# Designing a minibinder against a SPOR domain-containing protein

The target is a SPOR domain-containing protein, or possibly one domain of it. Its site comprises an exposed strand, neighboring helix faces and several loops.

Target sequence: MMVAVLMLAGCGAGEPDKPAKVQAPAVAQVAVPQWDVLVAEPKAVSDLTDRLIEHGFPSFVAVRDGKERVLLGPFNSRAEAEEKRAQLAMKMSYAASVVDHPQ

Starting binder, 92 residues: SRRRELYRTFRLRNGILEIEYYIDERTGRVYIDFTIYKPDGSSERYRLVGTRSDAREAFRNFFRWFLQNYGEEIEDLEAFEEFFREIERELQ

Predicted complex (target, then binder):
Amino acid sequence: MMVAVLMLAGCGAGEPDKPAKVQAPAVAQVAVPQWDVLVAEPKAVSDLTDRLIEHGFPSFVAVRDGKERVLLGPFNSRAEAEEKRAQLAMKMSYAASVVDHPQ
Amino acid sequence: SRRRELYRTFRLRNGILEIEYYIDERTGRVYIDFTIYKPDGSSERYRLVGTRSDAREAFRNFFRWFLQNYGEEIEDLEAFEEFFREIERELQ
């Protein structure tokens, strides 16, 4: 499981077949897709992250080009990200959307 | 309360990865910063925020992402994976 770690990205499946290696560890480096929940609340970043922690939602702040975004994730399936988006809406009434990671 | 900090940089083929972990023991809040400095002068920064009990899975998924996207660029992958395990132990 070294550099060419075949991530057990078996989202859900676990991993059926793979250590199929056979010849090509580089082939086994298929990137595993991930998803985030982008929080769309008009609050300061520190307020968002504090409130998210209080309700059991770890989060991350991504900064690119000077812009900060608050997200939940990354998640290894879209279904898991959608479930977390729904939980966020239900528990906190926060608006959010599922997006591809990285954002 | 006391904060425990871990900090390390890793050379990439095309940049530098900087990782800082700290925990505020008074509140139990964990912060893990990943910064990628690129040759063109730009950077990307990610700050994971959570509690020790909540952050472990997100941290693992975030590190998996870094390995998938930067693993072949990291000069000393063994050291990177060892540092990941060191942080994971702090989240126990």
């Amino acid at each position: 499981m070294m550099v060419a770690v075949l991530m057990l990205a078996g989202c859900g499946a676990g991993e059926p077949d793979k250590p199929a290696k056979v010849q090509a560890p580089a082939v086994a480096q298929v990137a595993v897709p991930q998803w985030d929940v982008l929080v769309a609340e008009p609050k300061a970043v520190s307020d968002l992250t504090d409130r998210l922690i209080e309700h059991g939602f770890p989060s991350f702040v991504a900064v690119r080009d000077g812009k900060e975004r608050v997200l939940l994730g990354p998640f290894n399936s879209r279904a898991e990200a959608e479930e977390k988006r729904a939980q966020l809406a239900m528990k906190m009434s926060y608006a959010a959307s599922v997006v591809d990671h990285p954002q | 309360s006391r904060r425990r900090e871990l900090y390390r940089t890793f050379r990439l083929r095309n940049g530098i990865l900087e990782i800082e972990y700290y925990i505020d023991e008074r509140t139990g809040r964990v912060y893990i910063d990943f910064t990628i400095y690129k040759p063109d002068g730009s950077s990307e920064r990610y700050r994971l925020v959570g509690t020790r009990s909540d952050a472990r899975e997100a941290f693992r998924n975030f590190f998996r992402w870094f390995l998938q996207n930067y693993g072949e660029e990291i000069e000393d992958l063994e050291a990177f994976e060892e540092f990941f395990r060191e942080i994971e132990r702090e989240l126990q």

The binder lays its fourth strand alongside target Ser59 to Val63, while its helix rests against the loops around target Gln34, Pro74 and His101. Each step makes substitutions in the working design, the best binder so far, and is compared with it. All structures and binding effects are computed estimates that experiments would have to confirm.

## Step 1

What is the predicted binding verdict on leucine in place of Arg64 and methionine in place of Gln68?

Result: Indifferent, with no real change. On the binder's helix, Leu64 gains packing against target Pro33, while Met68 keeps target Val32 but loses glutamine's hydrogen bond to its backbone. Gain and loss may cancel, and neither substitution is kept.

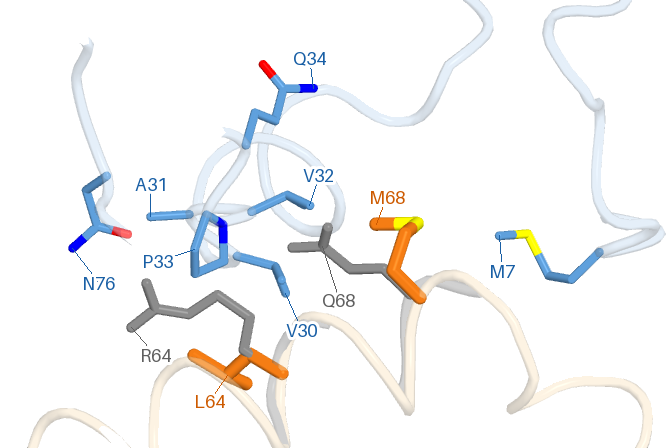
Leu64 and Met68 near target Val32 and Pro33, with old side chains gray, new ones orange and target residues blue. The close-ups each come from a single predicted structure, whose polar contacts are dashed; the text follows the consensus of the predictions, so the two can differ.

## Step 2

Would lysine in place of Arg29 and glutamine in place of Asn61 be expected to bind less well than the working design?

Result: Yes, less well. Lys29, on the third strand, preserves the salt bridge to target Asp50. In the helix, the longer Gln61 loses asparagine's hydrogen bonds to target Gln34 and the Pro74 backbone, a plausible but unisolated cause.

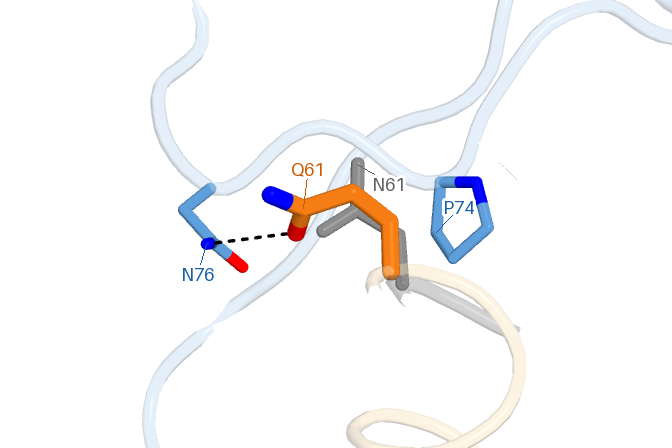
Glutamine in place of Asn61 near target Pro74 and Asn76, with the old binder laid onto the new pose.

## Step 3

True or false: glutamine in place of Glu44 and arginine in place of Gln68 change predicted binding very little.

Result: False; it deteriorates. Neutral Gln44 gives up the fourth strand's salt bridge to target Arg64, and Arg68 only grazes the loop that glutamine hydrogen-bonded to. The binder shifts, also losing a backbone bond to target Val63.

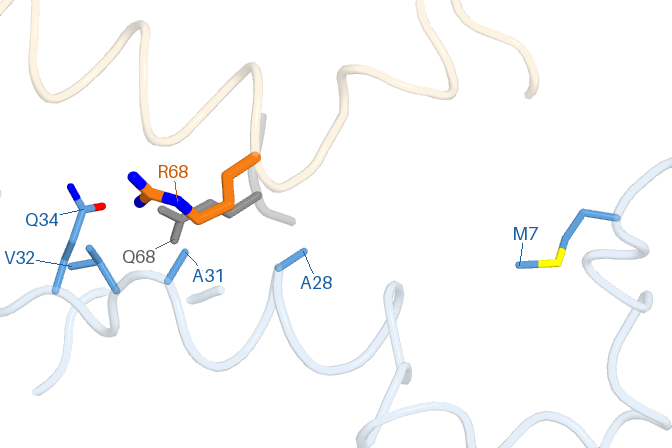
Arginine in place of Gln68 near target Ala31, Val32 and Gln34.

## Step 4

How does predicted binding shift, if at all, with methionine in place of Arg29 and valine in place of Asn61?

Result: It shifts sharply downward. No reliable pose emerges, so the new contacts are unknown. Methionine cannot form arginine's salt bridge, and valine's side chain cannot hydrogen-bond to target Pro74 or Asn76.

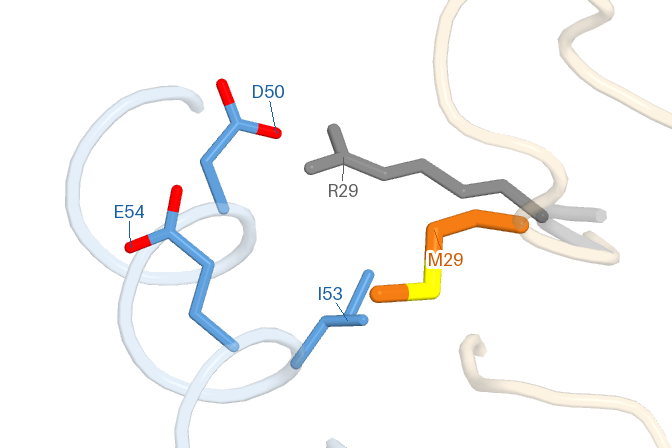
Methionine in place of Arg29, laid onto the earlier pose near target Asp50 and Ile53.

## Step 5

What is the predicted verdict on phenylalanine in place of Arg47 and isoleucine in place of Phe62?

Result: Unfavorable, with weaker binding. Phe47 retains the strand's backbone bond to target Val61 and adds packing there. However, Ile62 reaches only target Pro74, whereas the helix's phenylalanine also touched target Phe60 and His101, which may explain the decline.

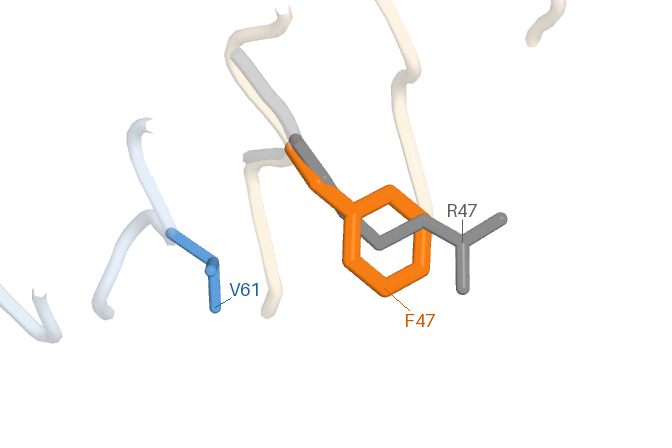
Phenylalanine in place of Arg47 beside target Val61.

## Step 6

Would leucine in place of both Ser43 and Tyr46 be expected to bind less well?

Result: Yes, less well. Leu43 makes no lasting contact, and Leu46 packs against target Phe60 and Ala62 as tyrosine did. Nearby binder Leu48 loses target Phe60, so the strand may sit less snugly.

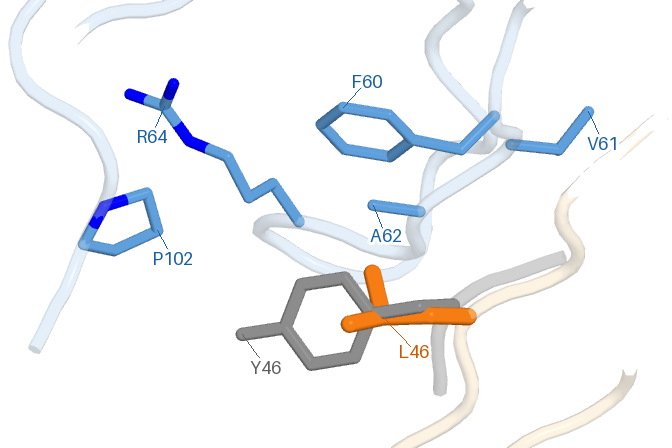
Leucine in place of Tyr46 near target Phe60 and Ala62.

## Step 7

True or false: serine in place of Arg45 and asparagine in place of Asp54 change predicted binding very little.

Result: False; it improves, and both enter the working design. Ser45 keeps the backbone bond to target Val63 but sheds arginine's packing. Asn54, in a loop, rests on target Pro58 as aspartate did. The contacts do not explain the gain, though removing charges near the interface could help.

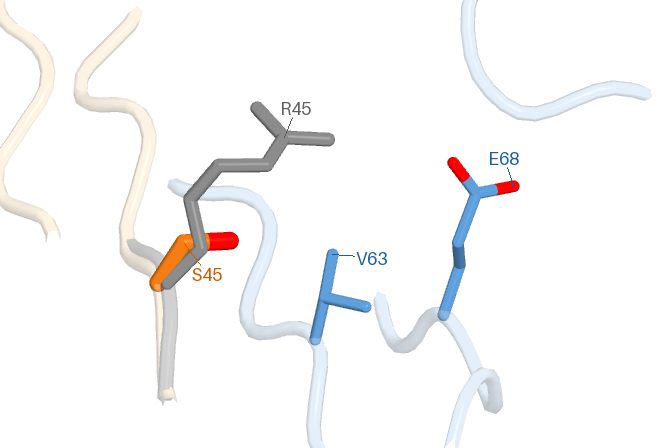
Serine in place of Arg45 near target Val63 and Glu68.

## Step 8

How does predicted binding shift with valine in place of Arg47 and phenylalanine in place of Asn54?

Result: It shifts far downward. The variant has no dependable pose to inspect. Both substitutions replace polar side chains with hydrophobic ones, beside target Val61 and Pro58 respectively, and their effects cannot be separated.

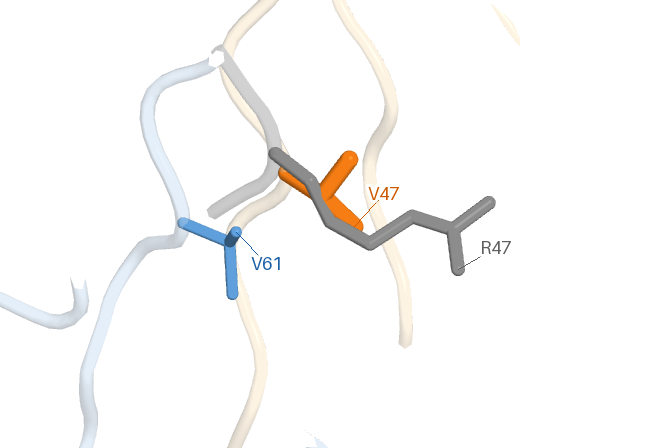
Valine in place of Arg47 beside target Val61.

## Step 9

What is the predicted verdict on histidine in place of Arg29?

Result: Indifferent, with no real change. Histidine still packs against target Ile53 but drops the salt bridge to target Asp50, suggesting that this charge pair is dispensable. The working design keeps arginine.

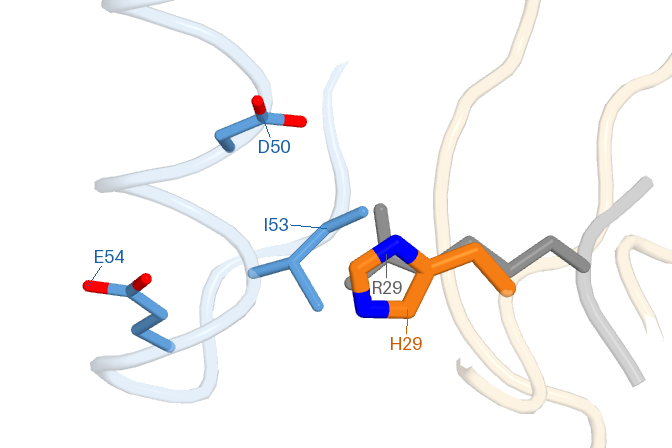
Histidine in place of Arg29 near target Asp50 and Ile53.

## Step 10

Would serine in place of Asn54 and glutamate in place of Phe62 be expected to bind less well?

Result: Yes, far less well. Ser54 still touches target Pro58, but Glu62 loses target His101 and the pose moves. Its charge now lies against nonpolar target Phe60 and Pro74, where giving up water is probably costly.

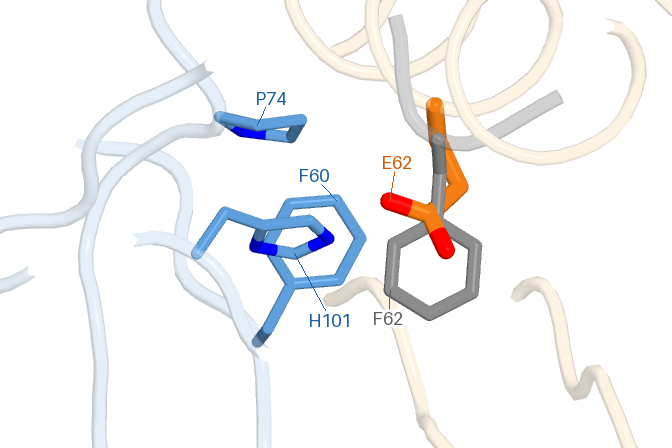
Glutamate in place of Phe62 among target Phe60, Pro74 and His101.

## Step 11

True or false: isoleucine in place of Val49 changes predicted binding very little.

Result: False; it improves, and Ile49 is carried forward. Like valine, it packs against target Thr49 and Ile53 and pairs its backbone with target Ser59. The extra carbon probably fills this space better while preserving a branched shape that suits strands.

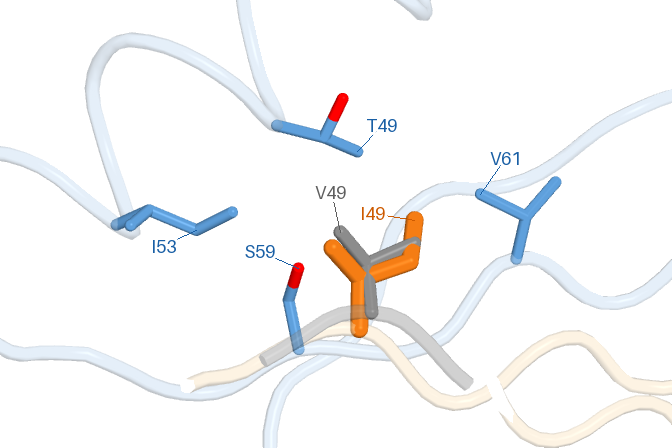
Isoleucine in place of Val49 near target Thr49, Ile53 and Ser59.

## Step 12

How does predicted binding shift with histidine in place of Arg29 and serine in place of Ala58?

Result: It shifts upward, and both are kept. His29 again forgoes the salt bridge. In the helix, Ser58 packs against target Pro58, whereas alanine only brushed target Gly73 and Pro74. Binder Thr51 picks up target Ile53 as Ile49 leaves it. Histidine alone made little difference in an earlier design, which hints at a role for serine.

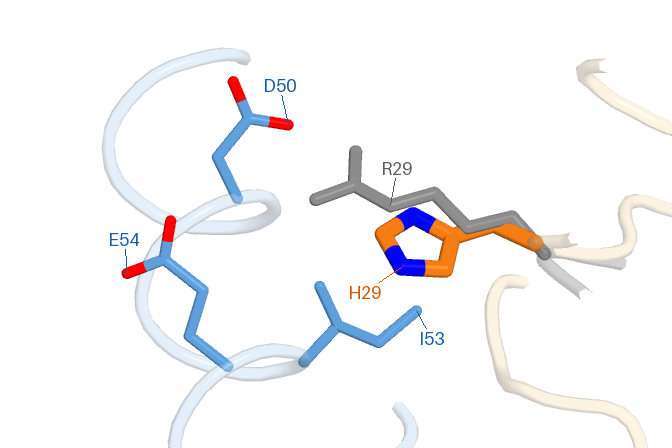
Histidine in place of Arg29 near target Asp50, Ile53 and Glu54.

## Step 13

What is the predicted verdict on aspartate in place of Asn54 and arginine in place of Gln68?

Result: Unfavorable, with much weaker binding. Asp54 stays on target Pro58, but binder Ser58 loses it. Arg68, like glutamine here, only skims the target loop around Val32. These small contact changes leave so large a drop unexplained.

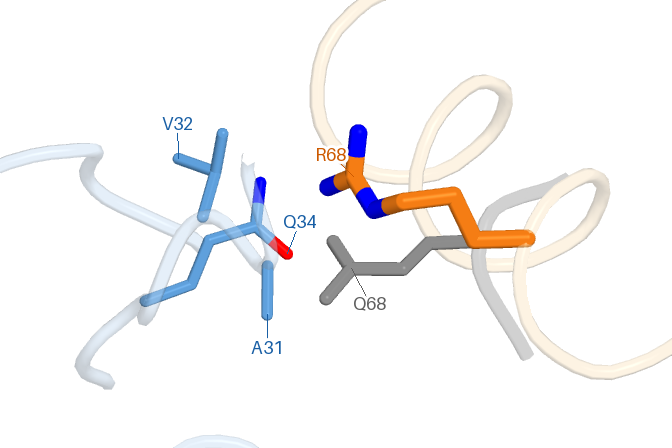
Arginine in place of Gln68 near target Val32 and Gln34.

## Step 14

Would methionine in place of Leu12 and glycine in place of Trp65 be expected to bind less well?

Result: No, it is predicted to bind better, and both join the working design. Position 12, on the first strand, has no steady target contact before or after. Gly65 surrenders tryptophan's packing and hydrogen bond with target His101, but binder Gln68 now packs on target Ala31, and Asn69 engages target Pro102 and Gln103. Removing bulk may let the helix settle closer.

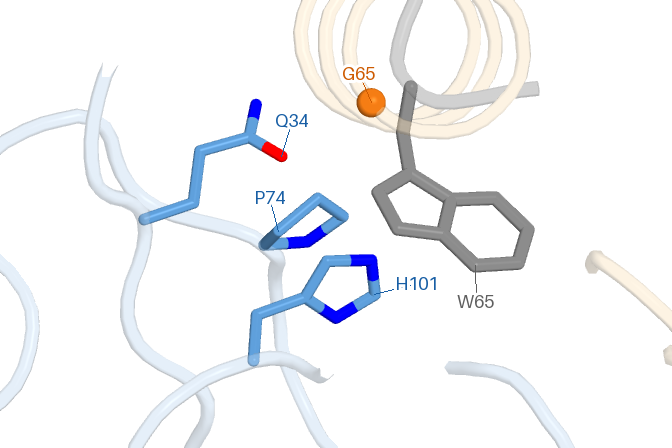
Glycine in place of Trp65 near target Gln34, Pro74 and His101.

## Step 15

True or false: valine in place of Ser45 and phenylalanine in place of Asn61 change predicted binding very little.

Result: False; it deteriorates. Val45 adds packing against target Val63. Phe61 lies against target Pro74 and Asn76 but cannot hydrogen-bond to them as asparagine did, probably a poor trade.

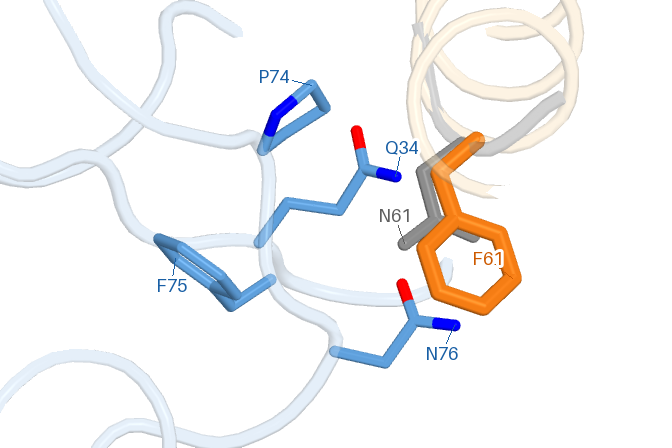
Phenylalanine in place of Asn61 near target Gln34, Pro74 and Asn76.

## Step 16

How does predicted binding shift with methionine in place of Asn54?

Result: It shifts downward. Methionine packs more widely, against target Ile53, Gly56 and Pro58, but loses the hydrogen bond that asparagine now makes to the Gly56 backbone. That bond appears to be worth more than the added packing.

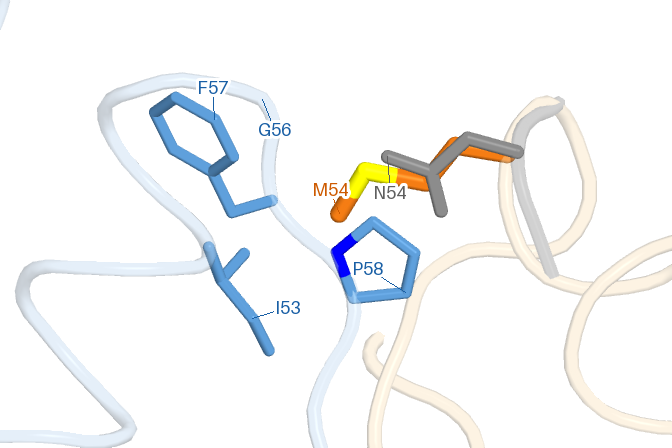
Methionine in place of Asn54 near target Ile53, Gly56 and Pro58.

## Step 17

What is the predicted verdict on tryptophan in place of Phe62?

Result: Unfavorable, with weaker binding. Tryptophan keeps target Pro74 but loses target Phe60 and His101, and binder Leu48, Ser58 and Asn69 also lose contacts. The larger ring seems to fit poorly in the space phenylalanine occupies.

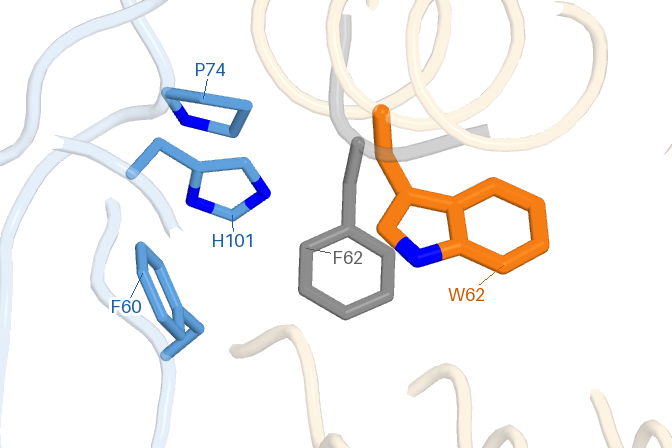
Tryptophan in place of Phe62 among target Phe60, Pro74 and His101.

## Step 18

Would tryptophan in place of Tyr46 be expected to bind less well?

Result: No, about as well. Tryptophan retains target Ala62 and also reaches target Phe60, so this strand position seems to tolerate a larger ring without benefiting. Tyrosine stays.

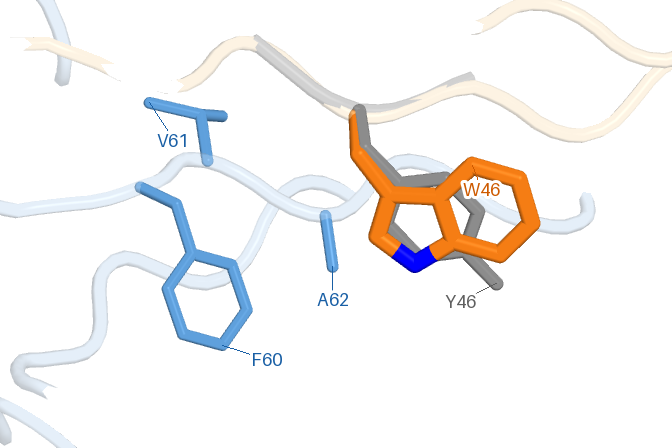
Tryptophan in place of Tyr46 near target Phe60 and Ala62, with the old binder laid onto the new pose.

## The final design

The best design is the one from step 14, carrying Met12, His29, Ser45, Ile49, Asn54, Ser58 and Gly65. Its interface is modelled with confidence, and its predicted binding is far better than the starting binder's.

Final sequence: SRRRELYRTFRMRNGILEIEYYIDERTGHVYIDFTIYKPDGSSESYRLIGTRSNARESFRNFFRGFLQNYGEEIEDLEAFEEFFREIERELQ

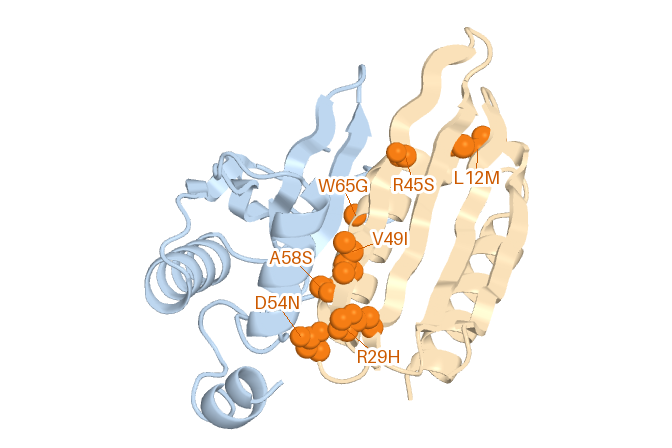
The final complex, with the target pale blue, the binder pale orange and side chains that differ from the start as orange spheres.

## What this target wants

The predictions favor a binder strand whose backbone at positions 45, 47 and 49 pairs with target Val63, Val61 and Ser59. Along it, they favor isoleucine at 49, an aromatic ring at 46 and Glu44 opposite target Arg64. Position 29 packs against target Ile53 and appears not to need a salt bridge.

Elsewhere, they favor asparagine at binder positions 54 and 61 for hydrogen bonds to the target's loops, and phenylalanine at 62 to span target Phe60, Pro74 and His101. Small residues at 58 and 65 accompany predicted gains, though neither was tested alone.

The predictions discourage replacing either asparagine with a hydrophobic residue, and every alternative tried at 62, whether smaller, larger or charged. Arginine at 68 also appears only in variants with weaker predicted binding, always alongside another substitution. On this surface, extra packing seems a poor substitute for a well-placed hydrogen bond.